# Fitting an antibody to an inhibitor I9 domain

How can one binding surface cover exposed hydrophobic side chains while also accommodating the charged and polar groups around them? That is the problem posed by this site on the inhibitor I9 domain-containing protein of Tremella mesenterica, where strands and loops bring phenylalanines, amides, acids and bases together.

The target sequence is: MSDQKQVIIRFRKSASEEEKQHVLESLKAKGAKVVNTDNVDSQFFPFVVVTLPENQYGALAQDFSSGDHPVVQHIEEDQKVSIQ

The starting antibody Fv is: VH: QVQLVQSGGEVKKPGASVKVSCKASGYTIQYHIMSWVRQAPGQGLEWMGWILAILRKINYEQKFQGRVTMTTDTSTGTAYMELRSLTSDDTAVYYCARAAHLKRGGSSSLLYDVWGQGTTVTVSS VL: DIQLTQSPDSLAVSLGERATINCKSSQSLYYSNYQRNDLAWYQQKPGQPPKLLIYWASNRASGVPDRFSGSGSGTDFTLTISSLQAEDVAVYYCQQDYTLSPTFGGGTKVDIK

All structures and effects on binding here are computed from a model's assessment of the interface, not measured. Numbering is sequential along each chain and follows no antibody scheme. Antibody residues are marked heavy or light, and all others belong to the target. Each candidate is built from and compared with the best design so far.

## The heavy-chain loops and the polar rim

What happens with heavy Y31L in CDR-H1? Predicted affinity is about the same, and tyrosine stays. Leucine keeps the contact with target N36 and the backbone hydrogen bond to N39, and also reaches F47. An aromatic ring seems dispensable here.

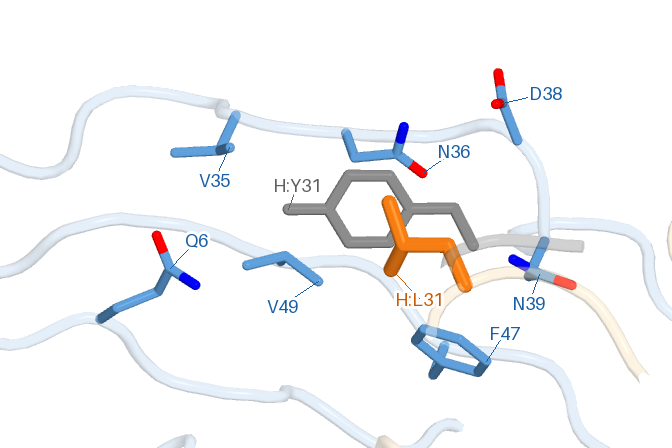
Heavy Y31L near target N36, N39 and F47, with the old side chain gray, the new one orange and target residues blue. Only one of the repeated predictions is pictured each time, with dashes for its possible hydrogen bonds; the text goes by what most predictions agree on, which may be fewer bonds.

Does heavy G106H in CDR-H3 make a difference? Little change in binding is expected, so it is left out. Glycine only grazes target D41 and S42, whereas histidine rests against D41. An added contact need not bring an advantage.

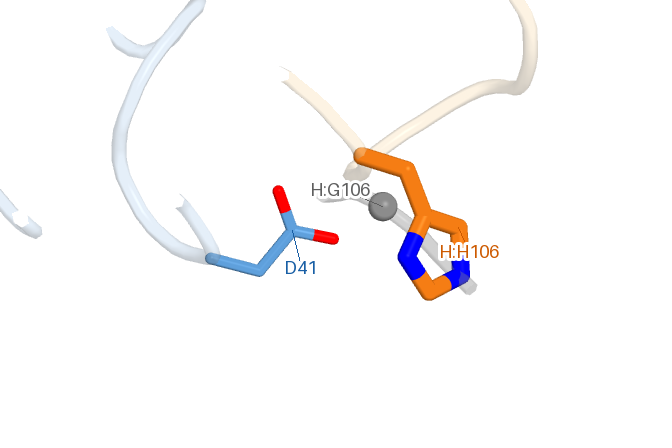
Heavy G106H beside target D41.

How does heavy H101R, in the same loop, fare? Predicted affinity holds level, and histidine remains. Arginine turns simple contact with target D38 into a salt bridge, and heavy H32 gains a hydrogen bond to that aspartate. The cost of stripping water from the charges may offset these gains.

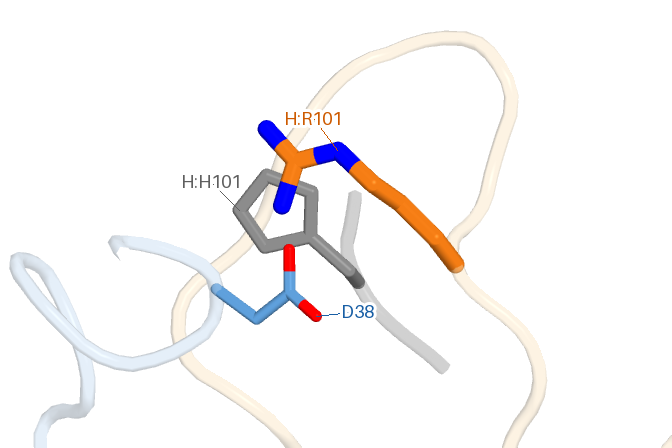
Heavy H101R beside target D38.

What follows from combining heavy L55Y, heavy S108R and light R36L? The set is expected to hurt and is dropped. Beforehand, heavy L55 in CDR-H2 lies against target I8, R10, F45 and F47, while heavy S108 and light R36 hydrogen-bond to target N39 and Q43, respectively. The mutant cannot be placed reliably, so its contacts are unknown, and no single mutation can be blamed.

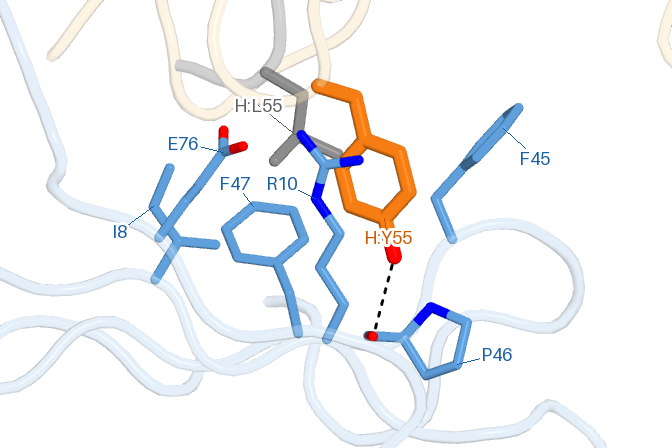
Heavy L55Y among target I8, R10, F45 and F47.

What does heavy Q30R do in CDR-H1? Predicted affinity increases, making this the best design so far. Glutamine has no lasting target contact, but arginine forms a salt bridge with target D78 and lies along K80. Elsewhere, heavy H101 gains a hydrogen bond to target N39, and light Y34 loses contact with Q43. The likely benefit is that a long, positive side chain gives an idle position an acidic partner.

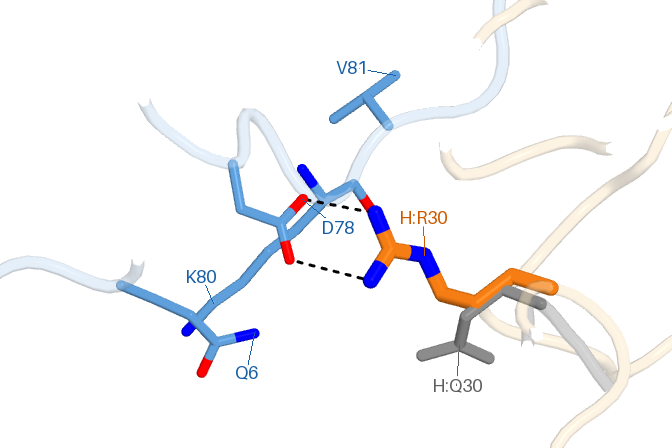
Heavy Q30R near target D78 and K80.

With that arginine in place, what comes of heavy R30Y, heavy I54E and light R36L? Predicted affinity decreases sharply, and the candidate is discarded. It removes the side chains that bond to target D78 and Q43, and puts a charge where heavy I54 meets hydrophobic I8 and F47. Any of these could matter, but there is no dependable structure to consult.

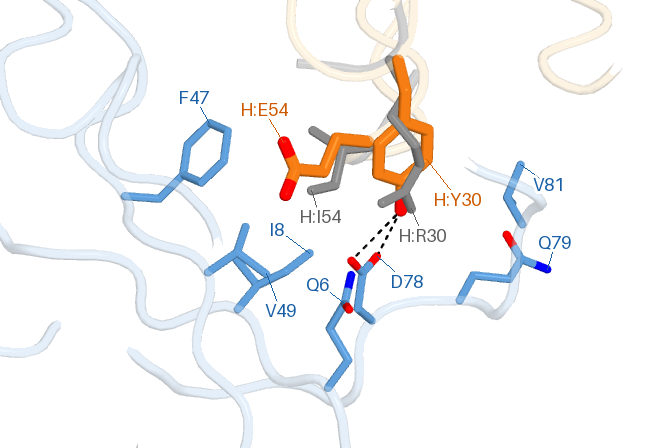
Heavy I54E and heavy R30Y near target I8, F47 and D78.

How does heavy Y31S compare? It is expected to hurt, so tyrosine stays. The backbone hydrogen bond to target N39 survives, but the small serine loses the packing against N36. A new salt bridge between heavy R56 and target E76 apparently does not compensate.

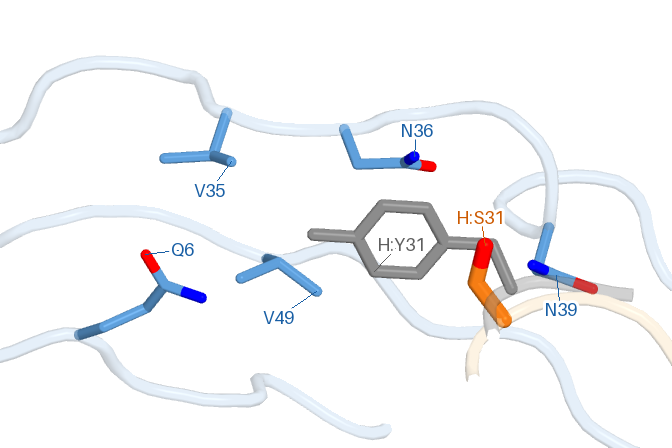
Heavy Y31S near target N36 and N39.

And heavy Y31H? Predicted affinity decreases, and the mutation is set aside. Histidine keeps both of tyrosine's contacts and adds a hydrogen bond to target N36, so the contacts do not explain the loss. Taken with leucine and serine, it suggests that this position prefers a large, fairly hydrophobic side chain.

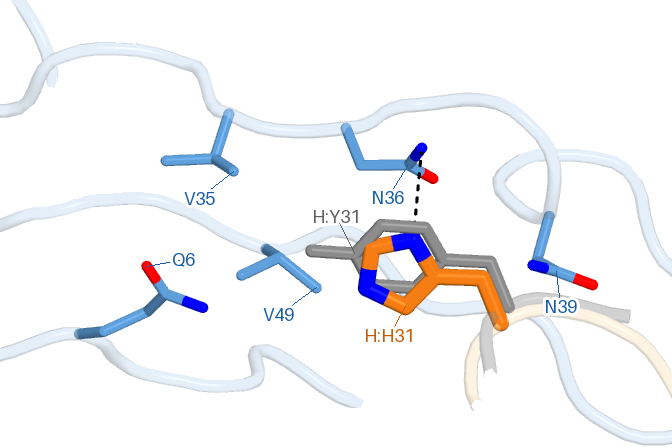
Heavy Y31H near target V35, N36 and N39.

## Around the phenylalanine patch

What is the effect of light L100Y in CDR-L3? Predicted affinity scarcely moves, and leucine is retained. Leucine touches both target F44 and F45, while tyrosine keeps only F44. Light Y98 gains a backbone hydrogen bond to target Q43, perhaps balancing the loss.

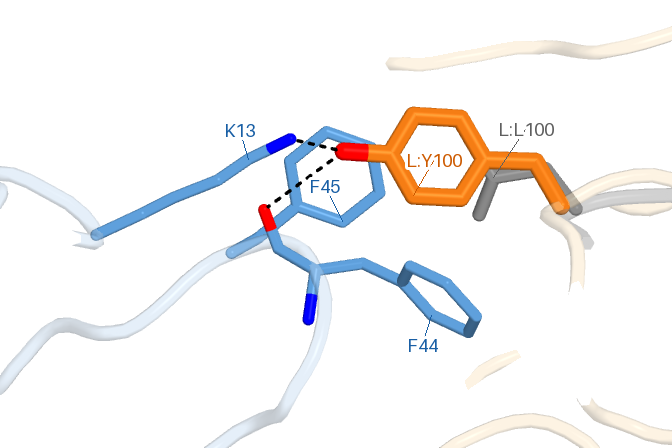
Light L100Y beside target F44 and F45.

What if heavy L55A, heavy R104E and light L100V come together? They are expected to hurt greatly and are not kept. The two leucines that cover the target's phenylalanines are shortened, and heavy R104, which here pairs with target E17, reverses its charge. Lost packing and repulsion are both plausible causes, though the modelled binding geometry is too uncertain to tell.

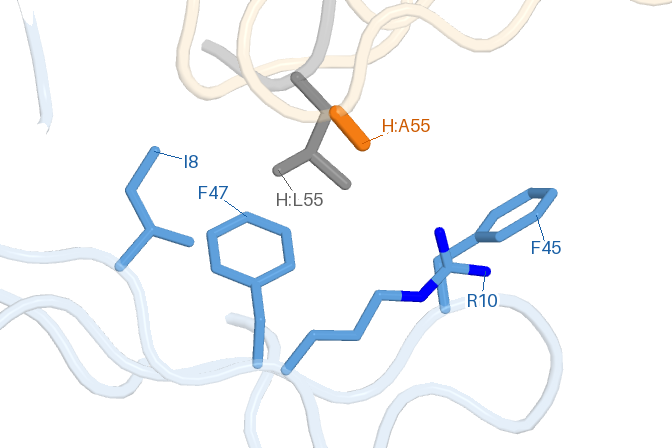
Heavy L55A among target I8, R10, F45 and F47.

Where do heavy Y31N, heavy I54D and light L100V lead? Predicted affinity decreases steeply, and all three are dropped. The original residues rest against target N36, against I8 and F47, and against F44 and F45, respectively. Smaller or more polar replacements may cover these poorly, particularly aspartate on a hydrophobic surface. No trustworthy arrangement emerges, and the effects cannot be separated.

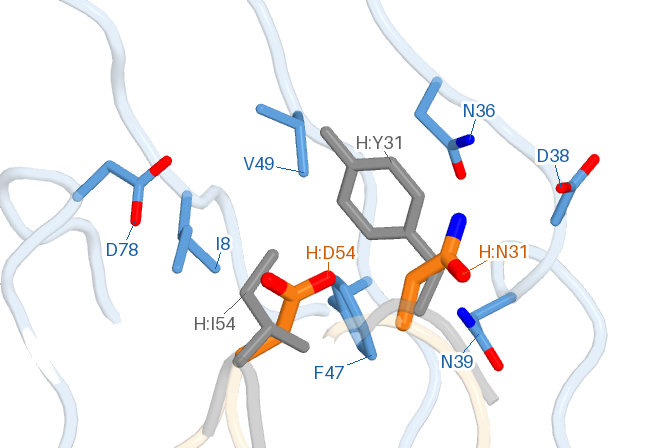
Heavy I54D and heavy Y31N near target I8, N36 and F47.

## The light-chain loops and their heavy-chain neighbors

How does light D97S in CDR-L3 play out? It is expected to help and joins heavy Q30R in the best design so far. Aspartate has a backbone hydrogen bond to target Q43, whereas serine only brushes Q43 and F44, so the contacts do not account for the gain. Removing a charge near the interface may ease the cost of shedding water.

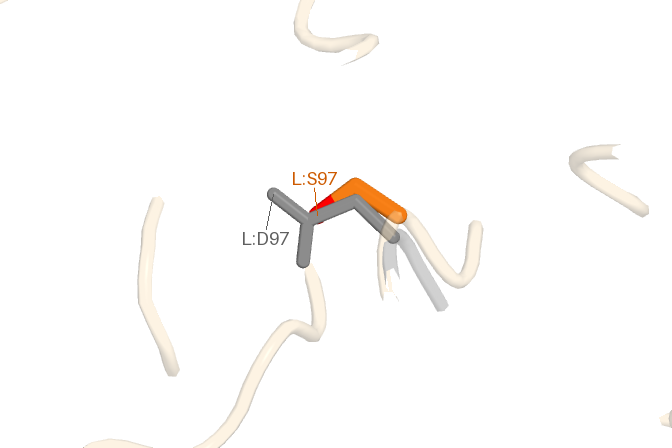
Light D97S, with no target residue close enough to be drawn.

What about nearby light T99F? Predicted affinity decreases, so threonine stays. Both side chains make only glancing contact with target F44. The ring finds no extra packing, and the reason for the loss is unclear.

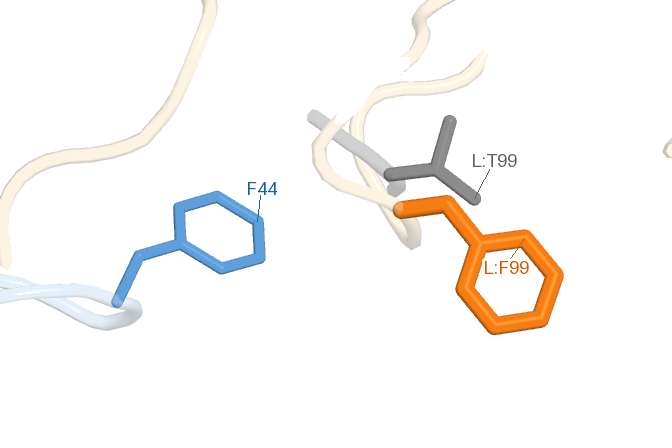
Light T99F beside target F44.

What results from heavy G105R, light D38G and light L100T? Binding is expected to stay much the same, and none is carried forward. Heavy R105 only skims target E17 and D41, while light T100 keeps contact with F44 and F45. Light D38 and light R36 lose their hydrogen bonds to target Q43. Possibly in compensation, heavy I33 meets target F45, and heavy T72 and heavy G106 form backbone hydrogen bonds with I83 and D41, respectively.

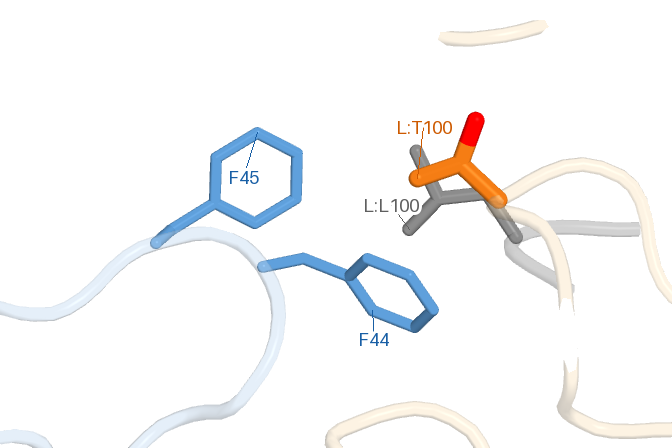
Light L100T beside target F44 and F45.

How do heavy L52F, heavy R104E and light N33K fare together? Predicted affinity increases, and all three are kept. In CDR-H2, heavy F52 settles against target F45 and F47, which leucine hardly reaches. In CDR-L1, light K33 hydrogen-bonds to the backbone of target K13 and A15, where asparagine has no stable contact, though it approaches the like charge of K20. Heavy position 104 has no steady partner before or after in this candidate. Fuller aromatic packing and the new hydrogen bonds may both contribute, but neither is isolated.

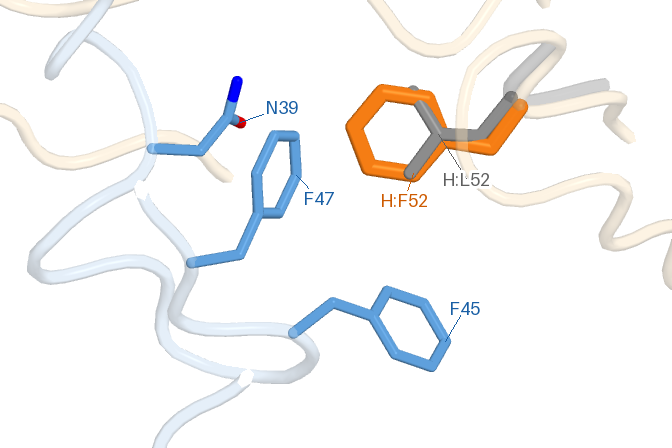
Heavy L52F near target N39, F45 and F47.

## The whole interface

The best design overall carries heavy Q30R, heavy L52F, heavy R104E, light N33K and light D97S, and is predicted to bind far better than the start.

Its sequence is: VH: QVQLVQSGGEVKKPGASVKVSCKASGYTIRYHIMSWVRQAPGQGLEWMGWIFAILRKINYEQKFQGRVTMTTDTSTGTAYMELRSLTSDDTAVYYCARAAHLKEGGSSSLLYDVWGQGTTVTVSS VL: DIQLTQSPDSLAVSLGERATINCKSSQSLYYSKYQRNDLAWYQQKPGQPPKLLIYWASNRASGVPDRFSGSGSGTDFTLTISSLQAEDVAVYYCQQSYTLSPTFGGGTKVDIK

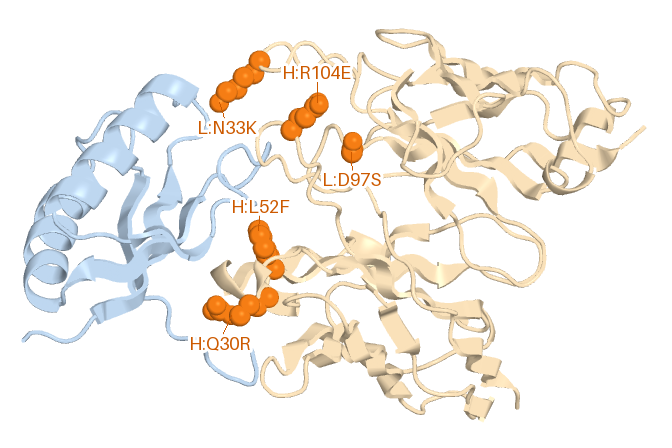
The final complex, with the target pale blue, the binder pale orange and side chains that differ from the start as orange spheres.

The predictions favor a hydrophobic center, with aromatic heavy W50 and heavy F52 and aliphatic heavy I54 and heavy L55 covering target I8, F45 and F47. Heavy L110 and light L100 extend that cover to F44, and the latter position tolerates some variety.

At the rim, they favor arginine at heavy 30 facing target D78, tyrosine or leucine at heavy 31 against N36, and a small, neutral serine at light 97. Hydrogen bonds complete the modelled interface: heavy H101 and heavy S108 to target N39, light R36 and light D38 to Q43, and light K33 to the target backbone.

They disfavor serine or histidine at heavy 31 and phenylalanine at light 99. Acids at heavy 54 and replacements of heavy L55 or light R36 also warrant caution, though that evidence comes only from combined mutations. An extra salt bridge or hydrogen bond does not by itself ensure higher predicted affinity.